How does an antibody grip a surface where acidic, basic and greasy side chains lie close together? Covering hydrophobic groups pays, but stripping water from a charge is costly unless a partner takes its place. That is the problem at this largely helical site on the outer membrane protein assembly factor BamE from Clostridia.

The target sequence: MKEFVWKHKKLTVIGFAILFFFSRNIIIHTFSTEKWEKYPENRVDMVDDLLEKNELLGMTKQEVFLLLGQPTENAYFKTENNMVYYLGPERGLIRIDSEWLVLEIQENRVSKVDICRD

The starting antibody Fv: VH: EVQLVESGGDLVKPGGSLKLSCAASGFDFDDYQMSWVRQTPDKRLEWVATIARGGIDKYYPDTVKGRFTISRDNAKNTLYLQMSSLKSEDTAMYYCTRNLKLGSISLYVMEYWGQGTSVTVSS VL: NIMMTQSPSSLAVSAGEKVTMNCKSSQSLSYDDDGNYFLAWYQQKPGQSPKLLIYWASTRQSGVPDRFTGSGSGTDFTLTISSVQTEDLAVYYCHQFLFESPRTFGGGTKLEIK

Predicted starting complex, target first:
């Protein structure tokens, strides 16, 4: 009786811990416009989900503005014909550079989507 | 009881610098996008700067870009405007605003306005 | 930049009268076909800061009396006060918040009460 109750209680706590960490990982890596605006340094964690759920190719500049907000000011990769969004420190063990979402624009539409490191 | 109290306005010579502050209370400051809007002596309103909640994304019209820097300290519930290379055209009442988000990051209006702080740029 | 033009620059009416003031933008303030217009109205009473009255061209901000009505489409917008009260003495500004453009304001319409 004591051993079964103790074992059942321990397994329940472990189950909750696993569900908690799994739920946190989903939340961190799920794109939302709220998190995108509030935590620019963490965009690297959600950009893959953004790209999977949203077909950026062919979007108008206006649709991109509504989805992602205004492009980053003074961006390293900025050119006359692109929209550039800061994503935060590069992913990986050694984080020297930053990652950037670079959207090339032709005829008011996204023609190319790249993730670049500076 | 949203309150926005601007301070730091002064008389400054052309080419000078000035830093404005806006003390916020009565709401969760770090949950709101903020702006500066100025009113010139002829009563015209001009948007000056906007800063996102995280304090990183900042936006300016061409008239002040490169001369003005908006910033915020969310731990102190304070918005700032650093002004440099001041011109007589910068003479105005400067208002701090708390913005109302209209369903998208890019869509907002100025919902709450402070009392303003007066800046005069004159020889 | 989107230029915002207001008319008249000033007007005077008696309390209880209906007032209409106009705002015109240099380009359309609509992105899509569903009737959403990127226009707001502000009220500034003497000695006070501006106050948000209306956004989305016709949506009243909380606490704004229903005598204030915004309307219009495309480039032409109006603010109507159905029965002017003495406390409505103010300058009224239109404001565009089209997401791709720098925000701009109209020059204002000064409302006086006789």
């Amino acid at each position: 009786m004591k051993e079964f109750v103790w074992k059942h209680k321990k397994l329940t706590v472990i189950g909750f811990a696993i569900l908690f960490f799994f739920s946190r990982n989903i939340i961190i890596h799920t794109f939302s416009t709220e998190k995108w605006e509030k935590y620019p340094e963490n965009r690297v964690d959600m950009v893959d989900d953004l790209l999977e759920k949203n077909e950026l190719l062919g979007m108008t500049k206006q649709e991109v503005f509504l989805l992602l907000g205004q492009p980053t000011e003074n961006a390293y990769f900025k050119t006359e014909n692109n929209m550039v969004y800061y994503l935060g420190p590069e992913r990986g063990l050694i984080r020297i550079d930053s990652e950037w979402l670079v959207l090339e624009i032709q005829e008011n539409r996204v023609s190319k989507v790249d993730i670049c490191r500076d | 009881e949203v309150q926005l109290v601007e301070s730091g306005g002064d008389l400054v010579k052309p080419g000078g610098s000035l830093k404005l502050s806006c003390a916020a209370s009565g709401f969760d400051f770090d949950d709101y996008q903020m702006s500066w809007v100025r009113q010139t002596p002829d009563k015209r309103l001009e948007w000056v700067a906007t800063i996102a909640r995280g304090g990183i994304d900042k936006y300016y019209p061409d008239t002040v870009k490169g001369r003005f820097t908006i910033s915020r300290d969310n731990a102190k519930n304070t918005l700032y405007l650093q002004m440099s290379s001041l011109k007589s055209e910068d003479t105005a009442m400067y208002y701090c605003t708390r913005n109302l988000k209209l369903g998208s990051i890019s869509l907002y209006v100025m919902e709450y306005w402070g009392q303003g702080t007066s800046v005069t740029v004159s020889s | 930049n989107i230029m915002m033009t207001q008319s008249p620059s000033s007007l005077a009416v008696s309390a209880g009268e209906k007032v209409t003031m106009n705002c015109k933008s240099s380009q359309s303030l609509s992105y899509d076909d569903d009737g959403n217009y990127f226009l707001a109205w502000y009220q500034q009473k003497p000695g006070q800061s501006p106050k948000l009255l209306i956004y989305w061209a016709s949506t009243r901000q909380s606490g704004v009396p229903d005598r204030f009505t915004g309307s219009g489409s495309g480039t032409d917008f109006t603010l109507t006060i159905s029965s002017v009260q003495t406390e409505d003495l103010a300058v009224y500004y239109c404001h565009q918040f089209l997401f791709e453009s720098p925000r701009t304001f109209g020059g204002g319409t000064k409302l006086e009460i006789k």

All structures and binding effects here are computed estimates, still awaiting experimental confirmation. Numbering is sequential along each chain. Antibody residues are marked heavy or light, and unmarked residues are the target's. Each mutant is made from, and compared with, the best design so far: the incumbent.

## Mutant 1

What happens with heavy I56L in CDR-H2 and heavy S106Q in CDR-H3?

Result: Predicted binding is far weaker. In the starting design, heavy Ile56 rests against Pro40 and Glu41, while heavy Ser106 hydrogen-bonds to the Phe65 backbone. The mutant cannot be placed reliably, so contacts offer no explanation.

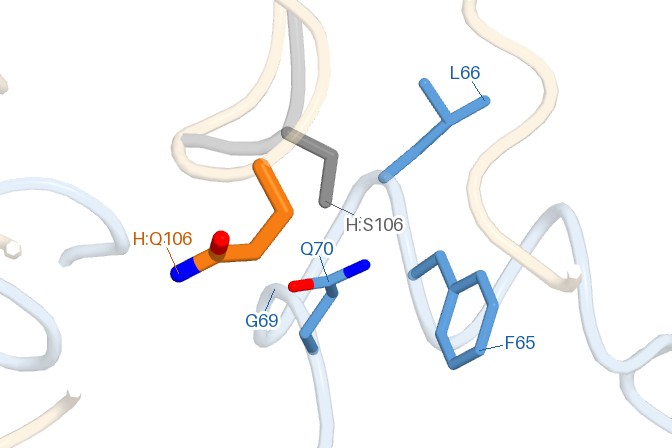
Heavy S106Q near Phe65 and Gln70, with the old side chain gray, the new one orange and target residues blue. Only one of the repeated predictions is pictured each time, with dashes for its possible hydrogen bonds; the text goes by what most predictions agree on, which may be fewer bonds.

## Mutant 2

How about light N36K in CDR-L1 with light E100W in CDR-L3?

Result: This mutant scores above the start and becomes the incumbent. Light Trp100 still lies against Gln62 and Phe65 but gives up glutamate's Lys61 salt bridge and Gln62 hydrogen bond. Light position 36 has no lasting contact before or after, and heavy Arg53 gains a hydrogen bond to the Glu34 backbone. Neither swap can be credited alone.

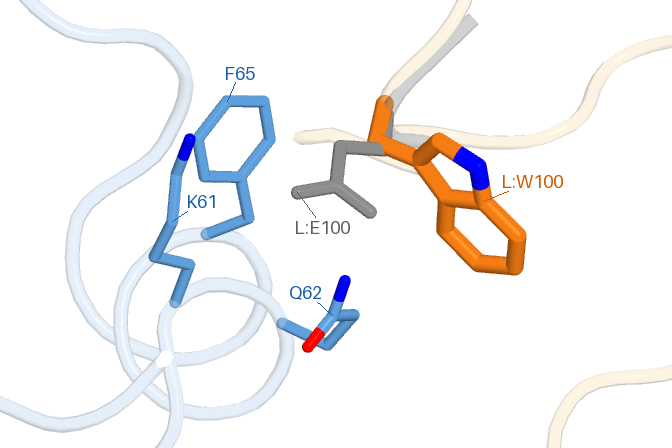
Light E100W beside Lys61, Gln62 and Phe65.

## Mutant 3

What follows from heavy G54P in CDR-H2 and heavy K101L in CDR-H3?

Result: Predicted binding is sharply reduced. Proline settles against Glu37, Lys38 and Pro40, which glycine only grazes, but leucine forfeits heavy Lys101's salt bridge to Glu37, and other heavy contacts slip. The missing charge or a stiffer loop may outweigh the added packing.

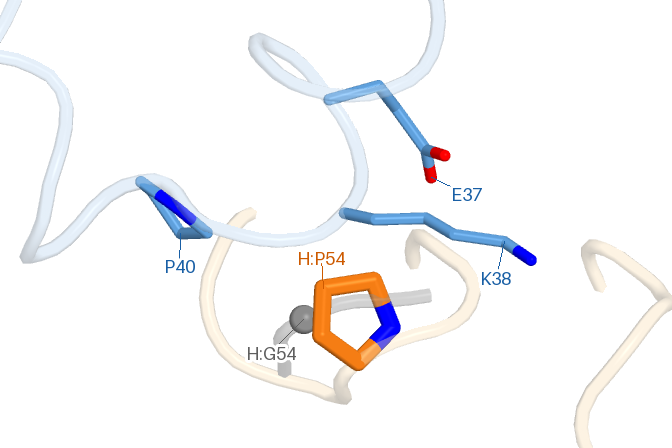
Heavy G54P with Glu37, Lys38 and Pro40.

## Mutant 4

Do two conservative swaps matter, heavy I56L and light Y31F in CDR-L1?

Result: The pair scores below the incumbent. Heavy position 56 still meets Pro40 and Tyr86, and light position 31 still meets Gln62 and Leu66. Heavy Arg53 loses its bond to the Glu34 backbone, but the local contacts leave the drop unexplained.

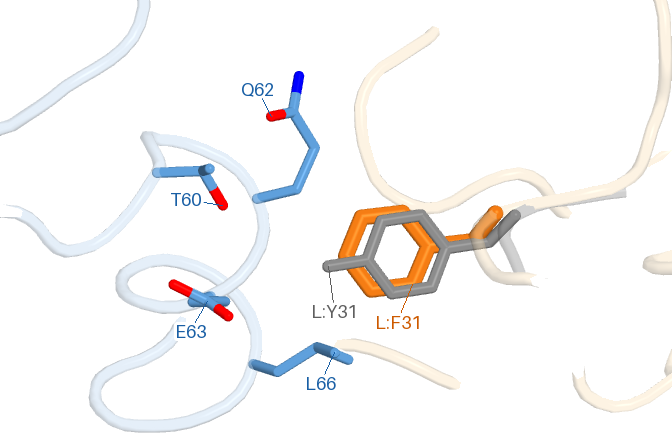
Light Y31F near Gln62 and Leu66.

## Mutant 5

And light Y31L alone?

Result: Predicted binding is weaker. Leucine keeps tyrosine's contact with Gln62 but misses Leu66, perhaps for lack of reach. Heavy Ser106 gains a hydrogen bond to the Gln70 backbone, while heavy Arg53 loses its own to the Glu34 backbone.

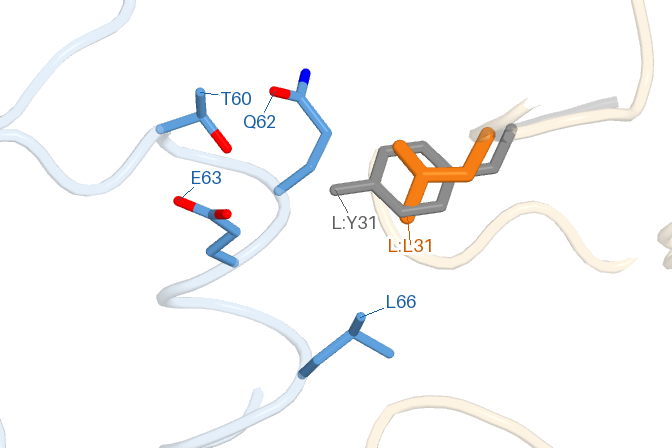
Light Y31L among Thr60, Gln62, Glu63 and Leu66.

## Mutant 6

Where do heavy Q33D in CDR-H1 and heavy S104N in CDR-H3 lead?

Result: Predicted binding is reduced. Where glutamine merely brushes Glu37, aspartate brings a like charge close. Asparagine trades serine's hydrogen bond to the Leu66 backbone for contact with Glu34, which loses its salt bridge to heavy Arg53 and now lies near heavy Asp31. Repulsion among acids plausibly contributes.

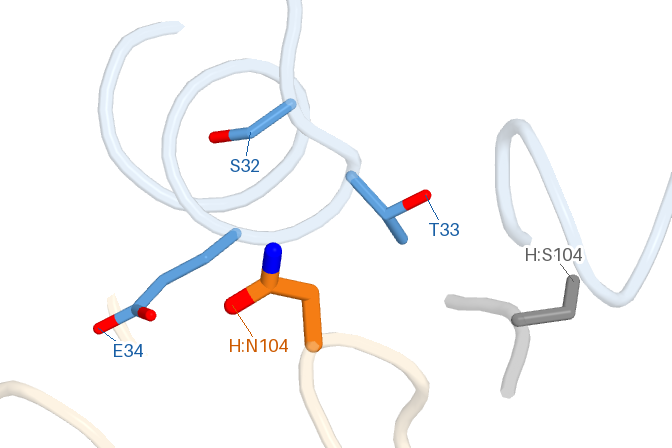
Heavy S104N near Thr33 and Glu34, with the old binder laid onto the new pose.

## Mutant 7

What would you expect from heavy D31R in CDR-H1 with heavy G54A?

Result: The mutant scores far below the incumbent. Heavy Asp31 pairs with Lys38, and heavy Gly54 skims Glu37, Lys38 and Pro40; with the swaps, no dependable pose emerges. Arginine might repel Lys38, but that is conjecture.

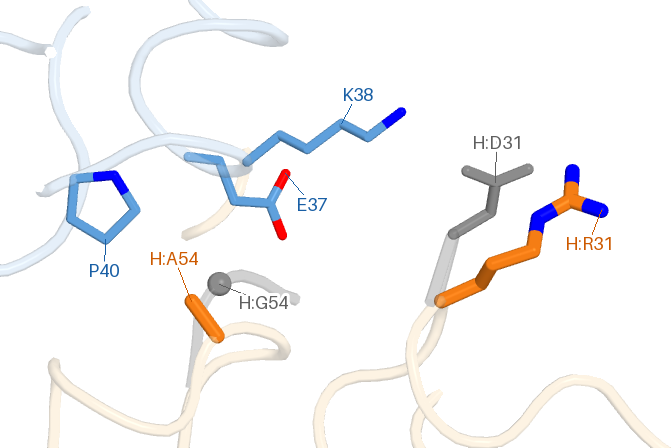
Heavy G54A and D31R with Glu37, Lys38 and Pro40.

## Mutant 8

How do heavy R53Y in CDR-H2 and heavy I105L in CDR-H3 fare?

Result: They give weaker predicted binding. Tyrosine retains arginine's packing against Glu37 and Lys38, but loses the salt bridges to Glu34 and Glu37 and the backbone hydrogen bond. Leucine keeps isoleucine's contact with Glu37 while leaving Leu68 and Gly69. Charge, shape or both could be responsible.

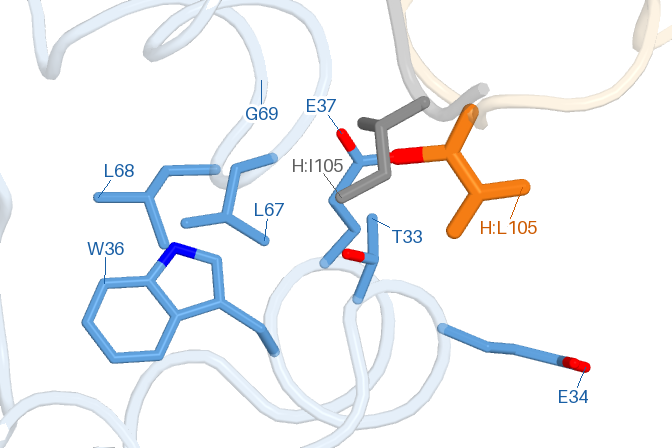
Heavy I105L near Glu37, Leu68 and Gly69.

## Mutant 9

What do two glutamates do, heavy Y108E in CDR-H3 and light D32E in CDR-L1?

Result: Predicted binding is improved, and both swaps join the incumbent. Light Asp32 has no steady partner, whereas glutamate, one carbon longer, nestles against Thr60 and Gln62 and hydrogen-bonds to them. Heavy position 108 makes no stable contact either way.

The pose also shifts: heavy Asp30 pairs with Lys38, heavy Tyr59 bonds to the Pro71 backbone, and heavy Arg53 loses its polar links to Glu34. Extra reach is an attractive explanation, though the swaps are not tested separately.

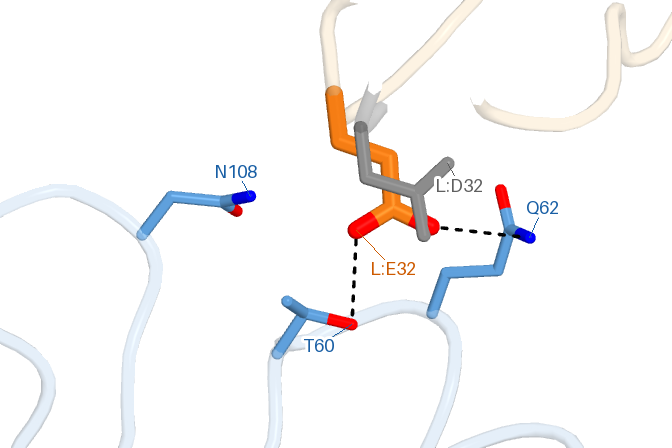
Light D32E near Thr60 and Gln62, with the old binder laid onto the new pose.

## Mutant 10

What if two small residues grow, through heavy G54D and heavy S104Y?

Result: Predicted binding is much weaker. Tyrosine adds Glu34 to serine's current contact, Thr33. Aspartate grazes Pro40, where glycine skims Glu37 and Lys38. Salt bridges from heavy Asp30 to Lys38 and heavy Arg53 to Glu37 disappear, suggesting that added bulk or charge disturbs the neighbours.

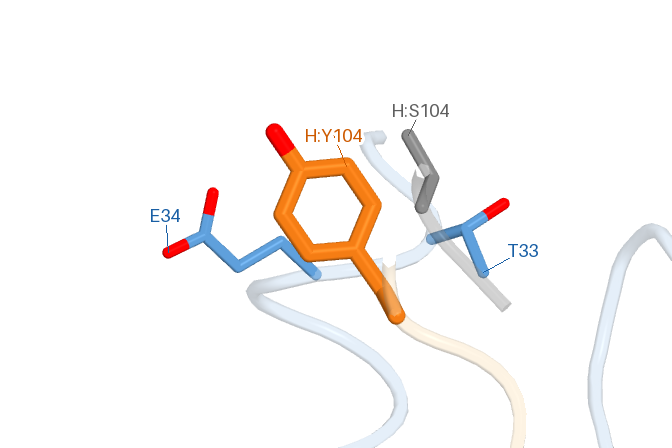
Heavy S104Y beside Thr33 and Glu34.

## Mutant 11

How does the site receive heavy R53E with light F99K in CDR-L3?

Result: This combination scores far below the incumbent. Heavy Arg53 pairs with Glu37, and light Phe99 lies against Lys61, Gln62, Phe65 and Met83. The mutant has no trustworthy pose, though acid facing acid and a charge in a greasy patch would both be expected to hurt.

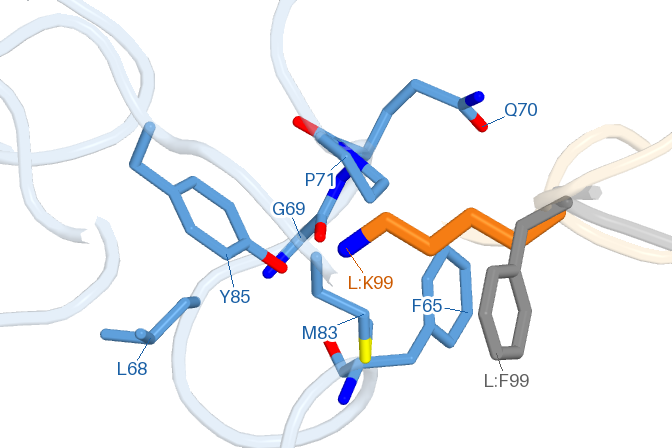
Light F99K near Phe65, Pro71 and Met83, with the mutant laid onto the earlier pose.

## Mutant 12

What comes of heavy I105M, one hydrophobic residue for another?

Result: Predicted binding is reduced. Isoleucine now touches Thr33 and Leu66, and methionine keeps only Leu66, although heavy Arg53 gains packing against Glu37. Since leucine also sheds contacts here, branching close to the backbone may fit best.

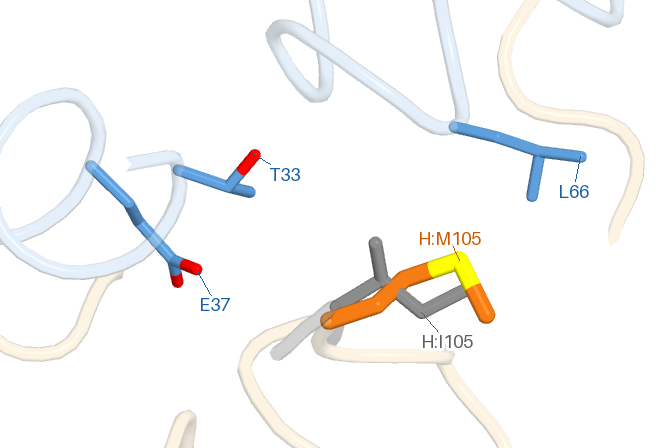
Heavy I105M with Thr33, Glu37 and Leu66.

## Mutant 13

What about light W100E, a return to the starting residue?

Result: Predicted binding is stronger, making this the incumbent. Tryptophan, now against Lys61, Asn82 and Met83, yields to a salt bridge with Lys61. Pro71 gains contact with light Phe99 and loses its hydrogen bond from heavy Tyr59. In this pose, charge pairing seems worth more than bulk.

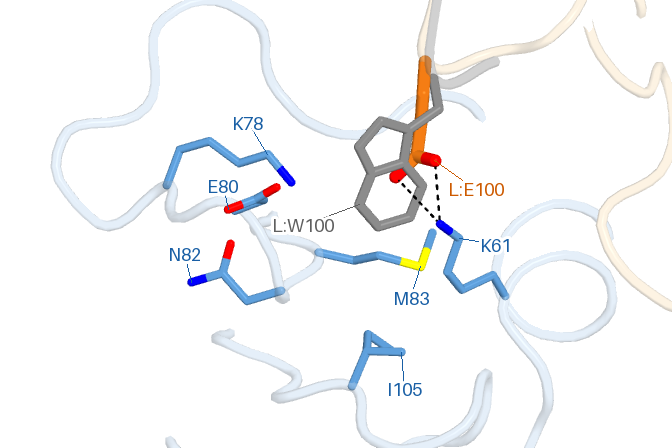
Light W100E near Lys61, Asn82 and Met83.

## Mutant 14

What does heavy L107V do in CDR-H3?

Result: Predicted binding is essentially unchanged, and the incumbent stays. Valine loses leucine's contact with Phe65, while heavy Ile105 picks up Glu37 and Gly69, which may compensate.

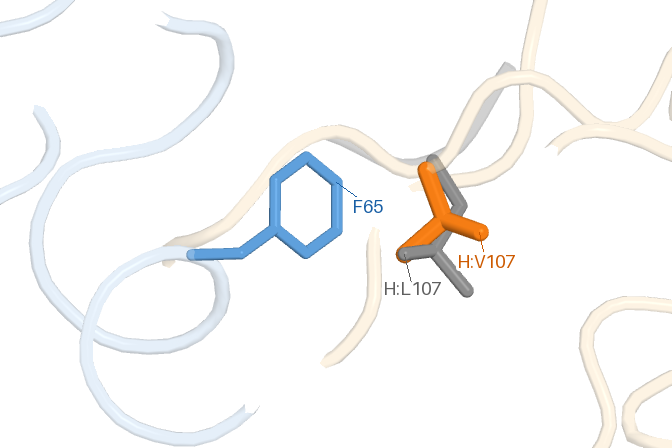
Heavy L107V beside Phe65.

## Mutant 15

How does light Y31V compare?

Result: It scores below the incumbent. Valine keeps tyrosine's current Lys61 contact and backbone hydrogen bond to Asn108, and adds Gln62. Contacts around Gln62 reshuffle, light Phe99 leaves Pro71, and heavy Ser106 loses its backbone bond to Glu37, so the cost may be indirect.

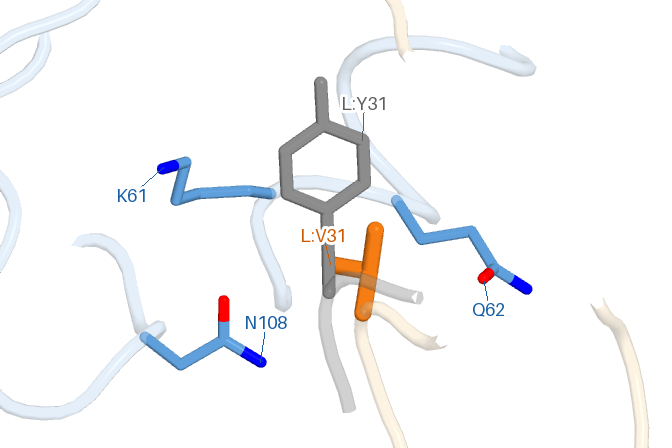
Light Y31V with Lys61, Gln62 and Asn108.

## Mutant 16

And neighbouring asparagines, light Y31N and light E32N?

Result: Predicted binding is weaker. Light Asn31 leaves Lys61 to lie against Asn108 and hydrogen-bond with it. Light Asn32 scarcely reaches glutamate's partners, Thr60 and Gln62, and CDR-H3 loses Thr33. Like aspartate, asparagine may be too short at light position 32.

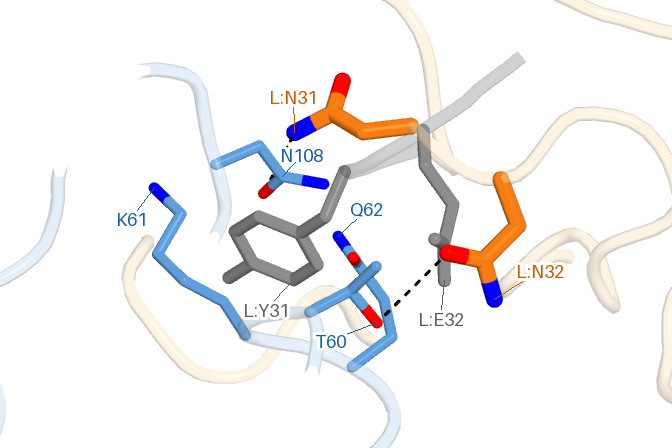
Light E32N and Y31N near Thr60, Lys61, Gln62 and Asn108.

## What does this target want?

The best design is mutant 13, which scores far above the start and carries heavy Y108E, light D32E and light N36K.

Its sequence: VH: EVQLVESGGDLVKPGGSLKLSCAASGFDFDDYQMSWVRQTPDKRLEWVATIARGGIDKYYPDTVKGRFTISRDNAKNTLYLQMSSLKSEDTAMYYCTRNLKLGSISLEVMEYWGQGTSVTVSS VL: NIMMTQSPSSLAVSAGEKVTMNCKSSQSLSYEDDGKYFLAWYQQKPGQSPKLLIYWASTRQSGVPDRFTGSGSGTDFTLTISSVQTEDLAVYYCHQFLFESPRTFGGGTKLEIK

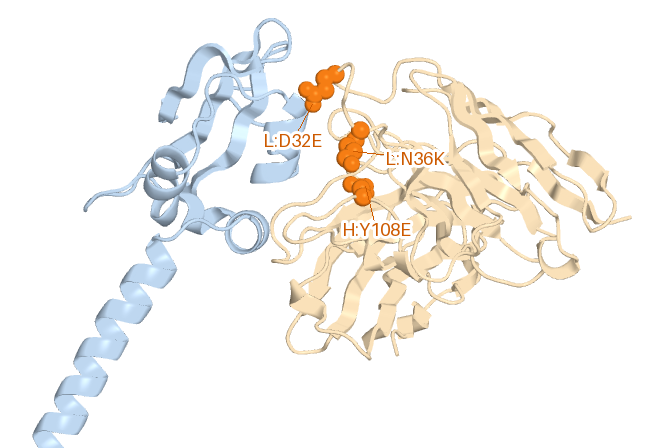
The whole final complex, target pale blue and binder pale orange, with side chains that differ from the start as orange spheres.

The predictions favor matched charges: acids at heavy 30 and 31 for Lys38, heavy 57 for Arg43 and light 100 for Lys61, with heavy Arg53 facing Glu37 and heavy framework Lys65 facing Glu73. They favor long polar side chains near Gln62, where light Glu32 and light Lys36 both end up, though neither is tested alone.

For hydrophobic cover, they favor light Phe99 over Phe65, Pro71 and Met83, heavy Ile105 on Thr33 and Leu66, and heavy Ile56 on Pro40. Light Tyr31 is preferred to the replacements tried, whereas heavy Leu107 tolerates valine.

The predictions caution against reversing paired charges, adding acid near Glu37, and enlarging heavy Gly54, Ser104 or Ser106, though these warnings all come from paired swaps. When a swap gains a contact, ask what the rest of the interface gives up.